User: The target is the sulfurtransferase TusD from insect endosymbionts: MILNYCMMVNSPAYGKQQTKTALQFAKTLLKCNHHINTIFFYQDGVTNANCLHTSASDEINIVLAWCQLAQKFKIKLNICVSASIRRGIINTEQTKLFNIKNTSSGNIQPDFNLVGLGSFAQELFICNRFIQF

The starting nanobody, numbered sequentially along its chain, is: QVQLQESGGGLVQAGGSLRLSCAASGIDFGRNLSAWYRQTPGKQRERIAIIFPDEVKAYVDSVKGRFTISRDDAKNTMYLQMNSLIPEDTAVYYCNLENNKYFESKEFWGRGTQVTVSS

Predicted starting complex, target first:
Amino acid sequence: MILNYCMMVNSPAYGKQQTKTALQFAKTLLKCNHHINTIFFYQDGVTNANCLHTSASDEINIVLAWCQLAQKFKIKLNICVSASIRRGIINTEQTKLFNIKNTSSGNIQPDFNLVGLGSFAQELFICNRFIQF
Amino acid sequence: QVQLQESGGGLVQAGGSLRLSCAASGIDFGRNLSAWYRQTPGKQRERIAIIFPDEVKAYVDSVKGRFTISRDDAKNTMYLQMNSLIPEDTAVYYCNLENNKYFESKEFWGRGTQVTVSS
């Protein structure tokens, strides 16, 4: 049976194991030919969209890993707009809108989209499985 | 021990309104994903409304605009306001609380309350 998943990631890109587990879970689902409609990054999870992260040579680049997975399997990578602003995760338009003077561009990896939680909540009526990390 | 208890069901004429309540003990609506489900005989339970801890809400299309989910955190009670009722809304309505966490999945259900809409 092929399942369609919606995932929420609350855990930060680094400092906790939950995000690495979420990435491995997503990879395993896709190897088993299940589908992931959306991965929604919420709360501290929005740090997964920060393109300024630099990994050590013996660490995975979690941000890039999400992007590679989403590009290959056409997965929506969405981050919570309010959680992102609160944590300094912004796009170029927001730097101008909020008059943030020390940067001309934001730090959101282009593969990620700013959305409200409400759009993800509506997807829960069409997904077979919902899980959060 | 976690308990969920629905109330407010009953018989109502088409076009009427009812307000369902679900009181919780042992767990907080304000910290978990919560929902109302309904079930007609011979069918699977259907999720009809959800509410997140930050009060973001969503509805199945068949009830959108007619039903409103809400909660009162001080009373730890979730509500379903049901307006413009039609006979097709006749069902047992269940209160649900579920965190859907990979590392600690928890799910709780109430016993249900019957809503009957007469033509």

Expert: All structures and effects described here are computed, and none has been confirmed by experiment.

User: The first design puts arginine in place of the binder's Tyr59 and valine in place of Tyr102. Tyr59's backbone hydrogen-bonds to the target's Gln122. Tyr102, in CDR3, rests against target Thr21, Phe25, Ile131 and Phe133 and pairs backbones with Gln132. What happens?

Expert: The pair is predicted to impair binding. Arg59 only grazes target Gln122 and Phe125, and Val102 keeps just Phe133. Losing the backbone bonds may be the cost. The starting design remains the template.

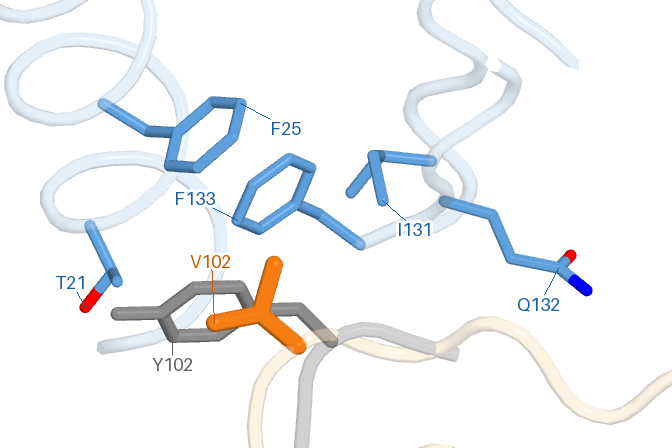
Valine in place of Tyr102 near target Phe25, Gln132 and Phe133, with the old side chain gray, the new one orange and target residues blue. The close-ups each come from a single predicted structure, whose polar contacts are dashed; some don't hold up in repeat predictions, and the text doesn't count them.

User: What about glycine in place of Arg31, which has no lasting contact, and leucine in place of Ile50, which meets target Ala121, Leu124 and Phe125?

Expert: This design is predicted to improve binding and becomes the template. Gly31 makes no stable contact either, and Leu50 keeps Leu124 and Phe125 on the target helix. No new contact explains the gain.

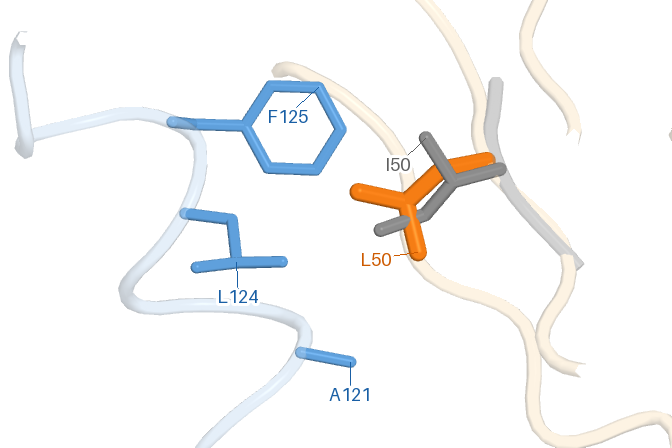
Leucine in place of Ile50, beside target Ala121, Leu124 and Phe125.

User: Suppose isoleucine returns in place of Leu50, against target Leu124 and Phe125, with arginine in place of Lys101, which brushes Gln132?

Expert: Together they are predicted to impair binding, so neither stays. Ile50 meets the same residues, while Arg101 skims target Asn10, Ile131 and Gln132. Binder Asn99 loses its backbone bond to Gln132, perhaps reflecting a shift in CDR3.

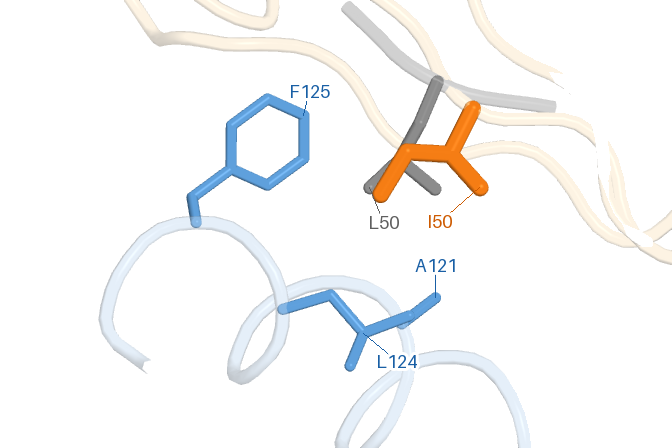
Isoleucine in place of Leu50, beside target Ala121, Leu124 and Phe125.

User: Next come tyrosine in place of Leu33, proline in place of Leu50, and asparagine in place of both Asp54 and Tyr102. Leu33 lies on target Phe130, Leu50 on Leu124 and Phe125, and Tyr102 along Ile131 to Phe133, while Asp54 hydrogen-bonds to Tyr42.

Expert: The set is predicted to impair binding severely and is dropped. No reliable pose emerges. Proline could distort the binder's strand, but the cause cannot be assigned.

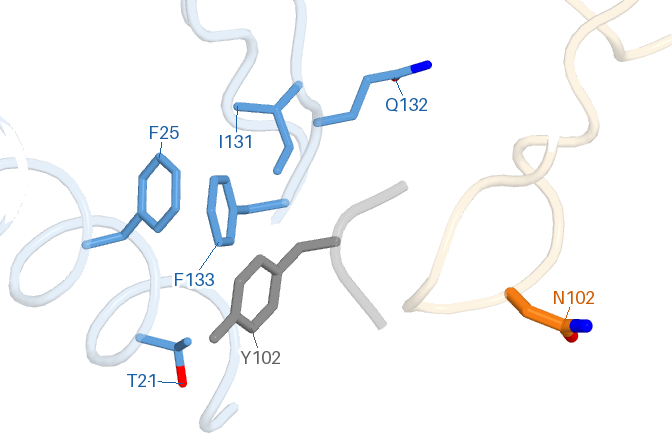
Asparagine in place of Tyr102 near target Phe25 and Phe133, with the variant laid onto the template's pose.

User: And valine in place of Leu50, alanine in place of Val56, and serine in place of both Asp54 and Asn100? Besides the contacts of Leu50 and Asp54, Val56 touches target Leu117, and Asn100 rests on Phe130 and bonds to the backbones of Phe130 and Gln132.

Expert: These are predicted to impair binding greatly, and the template stands. The binder's placement is uncertain, so no contacts explain the loss.

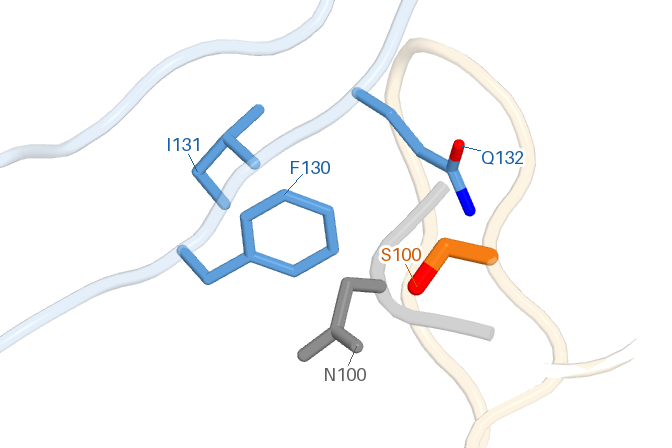
Serine in place of Asn100, near target Phe130, Ile131 and Gln132.

User: What of serine in place of Asn100 with isoleucine in place of Tyr102? Both old residues pair backbones with target Gln132.

Expert: The combination is predicted to impair binding sharply and is set aside. Both pairings survive, but Ser100 lacks the bond to target Phe130, Ile102 misses Thr21, and binder Asn99 lets go of Gln132. These modest changes do not readily explain so large a drop.

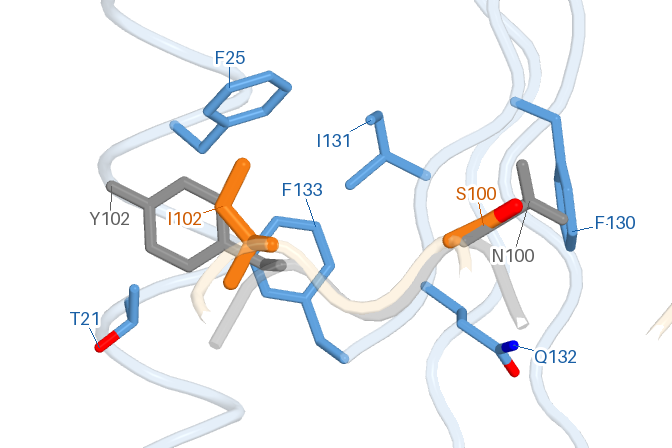
Isoleucine in place of Tyr102 and serine in place of Asn100, with target Phe25 and Phe130 to Phe133.

User: Now take tryptophan in place of both Leu33 and Val56, leucine in place of Asn100 and histidine in place of Tyr102. The originals cover target Phe130, Leu117 and the strand around Gln132.

Expert: This design is predicted to impair binding heavily and is discarded. It finds no dependable pose. Crowding by the tryptophans is possible, but unproven.

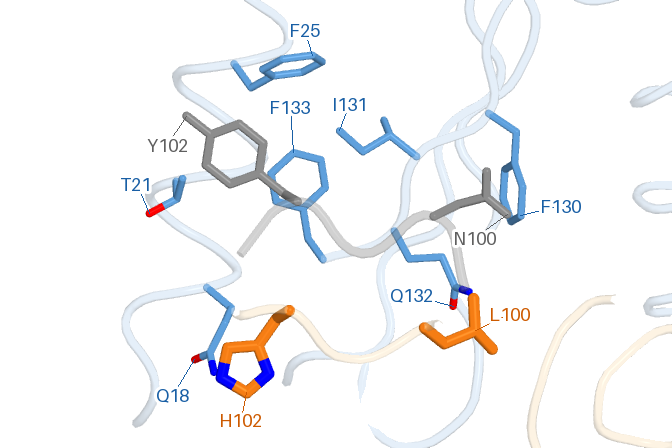
Histidine in place of Tyr102 and leucine in place of Asn100 near target Phe130 to Phe133, laid onto the template's pose.

User: How about threonine in place of Leu33, lysine in place of Asp54, methionine in place of Asn100 and phenylalanine in place of Tyr102? The old residues engage target Phe130, Tyr42 and that same strand.

Expert: They are predicted to impair binding by a wide margin, leaving the template unchanged. Phenylalanine removes only a hydroxyl, but with several edits and no trustworthy pose, it cannot be judged separately.

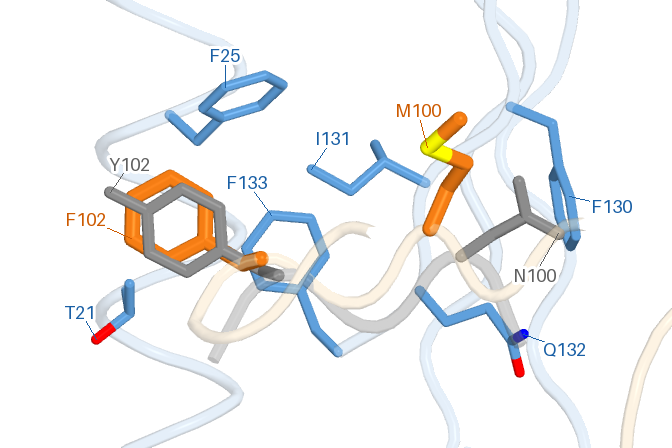
Phenylalanine in place of Tyr102 and methionine in place of Asn100, near target Phe25 and Phe130 to Phe133.

User: Phe52, in CDR2, sits against target Leu117, Ala121 and Leu124. What about isoleucine in place of Phe52, with serine in place of Asn100, beside target Phe130 and Gln132?

Expert: The two are predicted to impair binding and are not kept. Ile52 no longer reaches Leu124, and Ser100 trades the hydrogen bond to Phe130 for one to Gln132. Neighboring contacts rearrange too. An aromatic ring may fill this hydrophobic patch better, though neither edit is isolated.

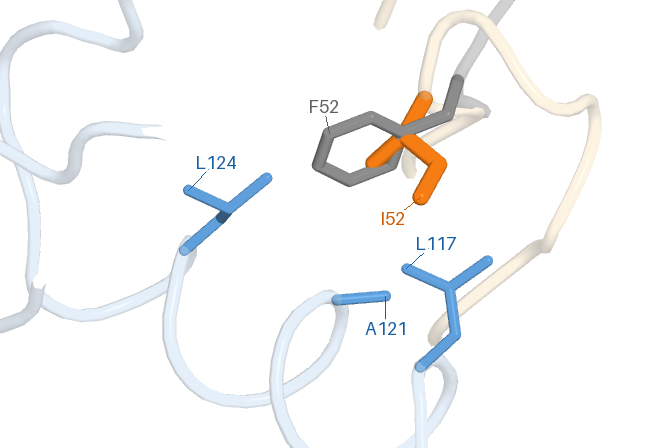
Isoleucine in place of Phe52 by target Leu117, Ala121 and Leu124, with the old binder laid onto the new pose.

User: And tyrosine in place of Asp54, the partner of target Tyr42, plus arginine in place of Lys101, at the fringe of Gln132?

Expert: This too is predicted to impair binding, so the template holds. Tyr54 leans on target Tyr42 and hydrogen-bonds to Gln43, while Arg101 makes only glancing contact. Binder Asn99 loses its bond to Gln132, as it did with Arg101 before, which casts some suspicion on the arginine.

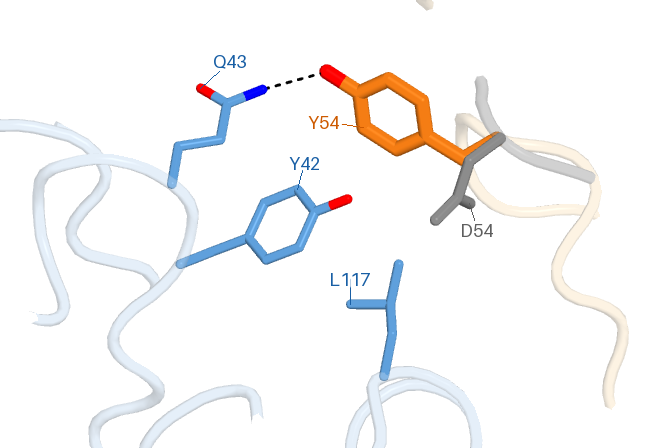
Tyrosine in place of Asp54, with target Tyr42, Gln43 and Leu117.

User: Consider arginine in place of Leu33, alanine in place of Tyr59, leucine in place of Asn100 and tryptophan in place of Tyr102. The originals contact target Phe130, Gln122 and the Gln132 region.

Expert: The group is predicted to impair binding drastically and is left behind. The pose is unresolved. A charge beside hydrophobic Phe130 might contribute, as might any other edit.

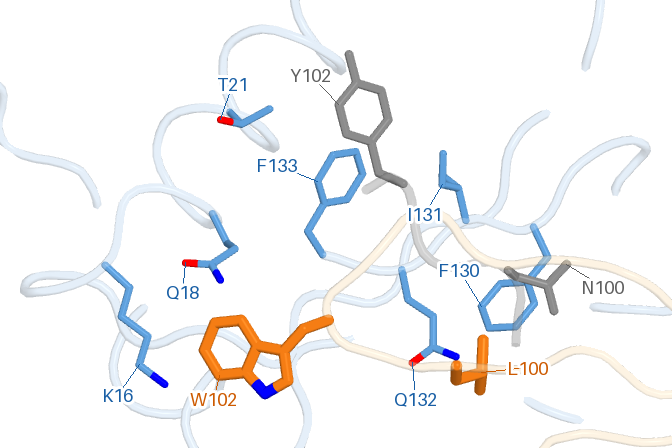
Tryptophan in place of Tyr102 and leucine in place of Asn100 near target Thr21 and Phe130 to Phe133, laid onto the template's pose.

User: What about threonine in place of Tyr59 and phenylalanine in place of Asn99? Their backbones bond to target Gln122 and Gln132, respectively.

Expert: These edits are predicted to impair binding markedly, and neither is retained. With no convincing pose, the reason stays open, although side chains can affect backbone bonds by reshaping a loop.

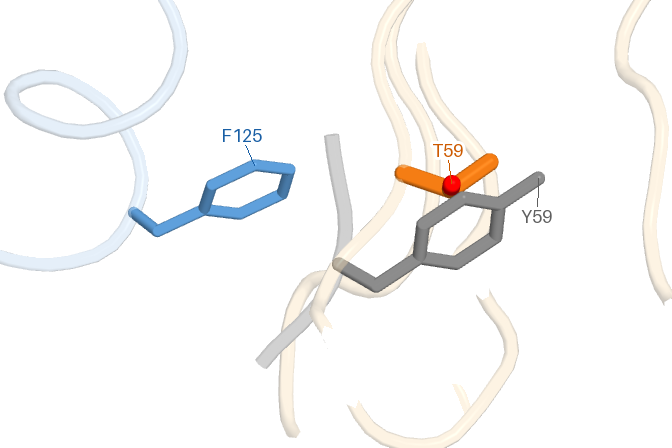
Threonine in place of Tyr59, near target Phe125.

User: Next are histidine in place of Pro53, glycine in place of both Asn100 and Tyr102, and tryptophan in place of Ser105. Pro53 and Ser105 have no persistent contacts, whereas Asn100 and Tyr102 lie along target Phe130 to Phe133.

Expert: This design is predicted to improve binding and is the new template. Both glycines keep the backbone pairing with target Gln132 without any side-chain packing. Trp105 settles on target Arg129 and Ile131, and His53 grazes Tyr42 and Leu117. Binder Gly31 gains a bond to Gln132, while Asp54 and Asn99 lose their hydrogen bonds. Plausibly, flexible glycines let CDR3 fit the strand while tryptophan supplies packing, but the credit cannot be divided.

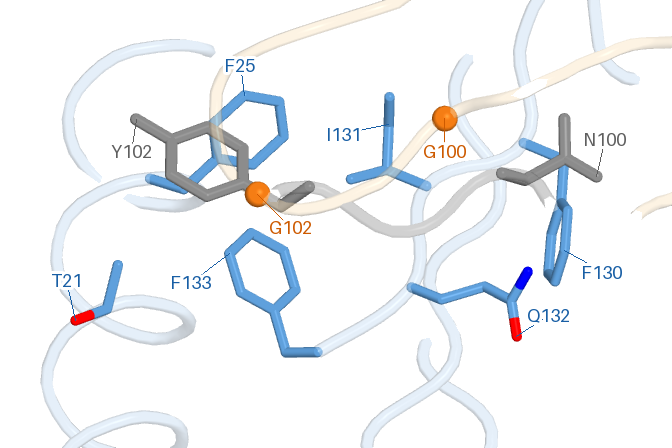
Glycine in place of Tyr102 and Asn100, with target Phe25 and Phe130 to Phe133.

User: What does tryptophan in place of Val56 do, with asparagine in place of Tyr59? Val56 now touches target Leu117 and Ala121, and Tyr59 only skirts Gln122 and Phe125.

Expert: The pair is predicted to leave binding about the same, and the template stays. Trp56 extends to target Met8, Phe40, Phe120, Leu124 and Phe130, while Asn59 remains peripheral. There seems to be room for a large ring, but the wider contact brings no net benefit here.

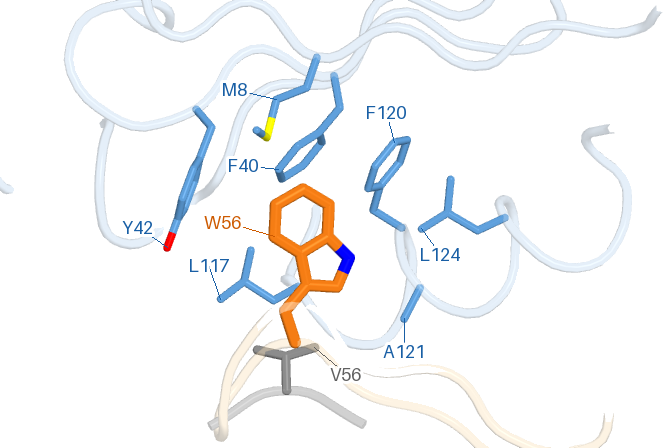
Tryptophan in place of Val56, among target Met8, Phe40, Leu117, Phe120 and Leu124.

User: Then take glutamine in place of both Asn32 and Gly100, tyrosine in place of Leu33 and alanine in place of Phe52. Asn32 brushes target Gln132, and Gly100 pairs with its backbone. Leu33 meets Leu124 and Phe130, and Phe52 meets Met8 and Phe130.

Expert: The set is predicted to impair binding strongly and is dropped. Gln32 changes little, but Tyr33 loses Leu124, Ala52 loses Met8, and Gln100 rests on Ile131 without the backbone pairing. Binder Arg47 also releases target Leu124. New hydrogen bonds elsewhere apparently cannot offset the weaker packing and pairing.

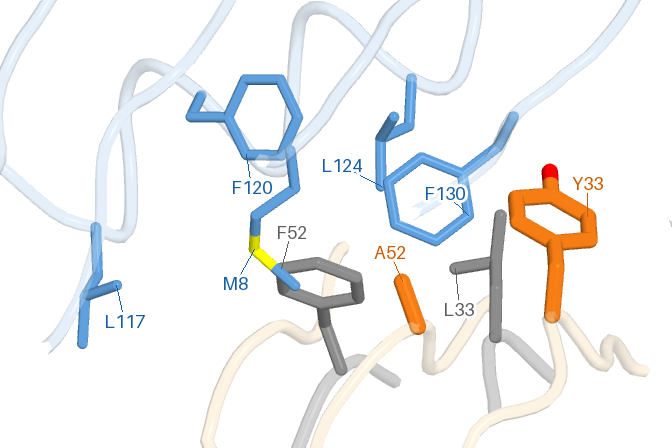
Alanine in place of Phe52 and tyrosine in place of Leu33, with target Met8, Leu124 and Phe130.

User: And alanine in place of Asp28, which has no regular contact, with valine in place of Leu50, against target Leu124 and Phe125?

Expert: These are predicted to improve binding, and both carry forward. Ala28 stays clear of the target, Val50 touches only Phe125, and binder Glu98 loses packing against target Arg129 and Phe130. The contacts do not account for the gain.

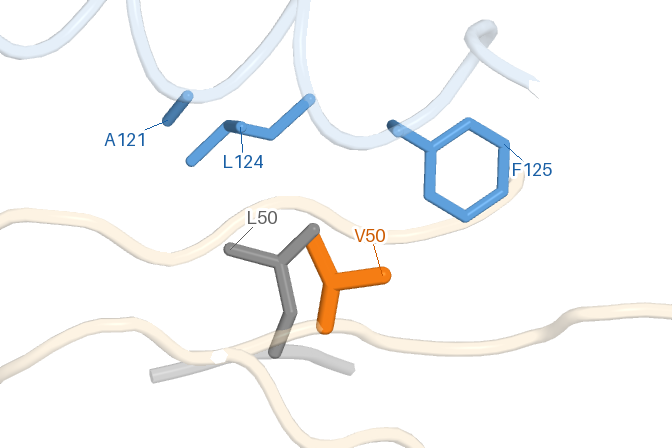
Valine in place of Leu50, beside target Ala121, Leu124 and Phe125.

User: Which design is best overall?

Expert: That last one, which has a confidently modelled interface and is predicted to bind far better than the start: QVQLQESGGGLVQAGGSLRLSCAASGIAFGGNLSAWYRQTPGKQRERIAVIFHDEVKAYVDSVKGRFTISRDDAKNTMYLQMNSLIPEDTAVYYCNLENGKGFEWKEFWGRGTQVTVSS

It carries Ala28, Gly31, Val50, His53, Gly100, Gly102 and Trp105.

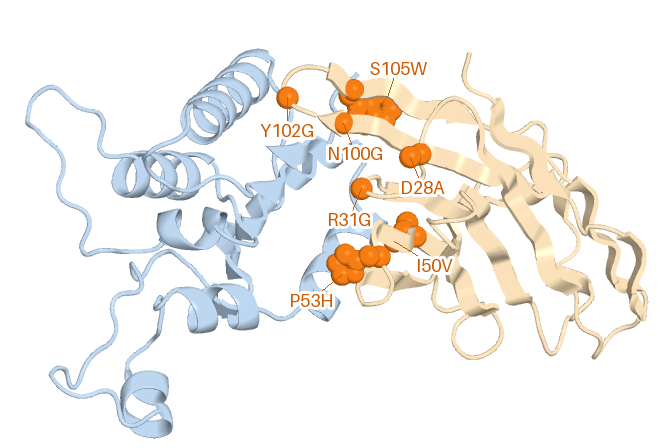
The final complex, with the target pale blue, the binder pale orange and side chains that differ from the start as orange spheres.

User: What does this target want from a binder?

Expert: The predictions favor backbone pairing with target Gln132, here through glycines at binder positions 100 and 102, with aromatic packing nearby: Trp105 on target Arg129 and Ile131, and Phe103 on Thr21, Gln24 and Phe25.

They also favor hydrophobic cover for target Phe130 and the helix from Leu117 to Phe125. The binder supplies leucine at 33, an aromatic ring at 52, and compact side chains at 50, 56, 58 and 60. Polar anchors complete the modelled interface: binder Arg47 bonds to the target backbone around Leu124, Glu98 to that of Phe130, and His53 to Tyr42.

The predictions disfavor designs that replace Leu33, shrink Phe52, put arginine at 101 or lose the Gln132 pairing. Because edits always came in groups, these are cautions about combinations, and no single residue's effect is established.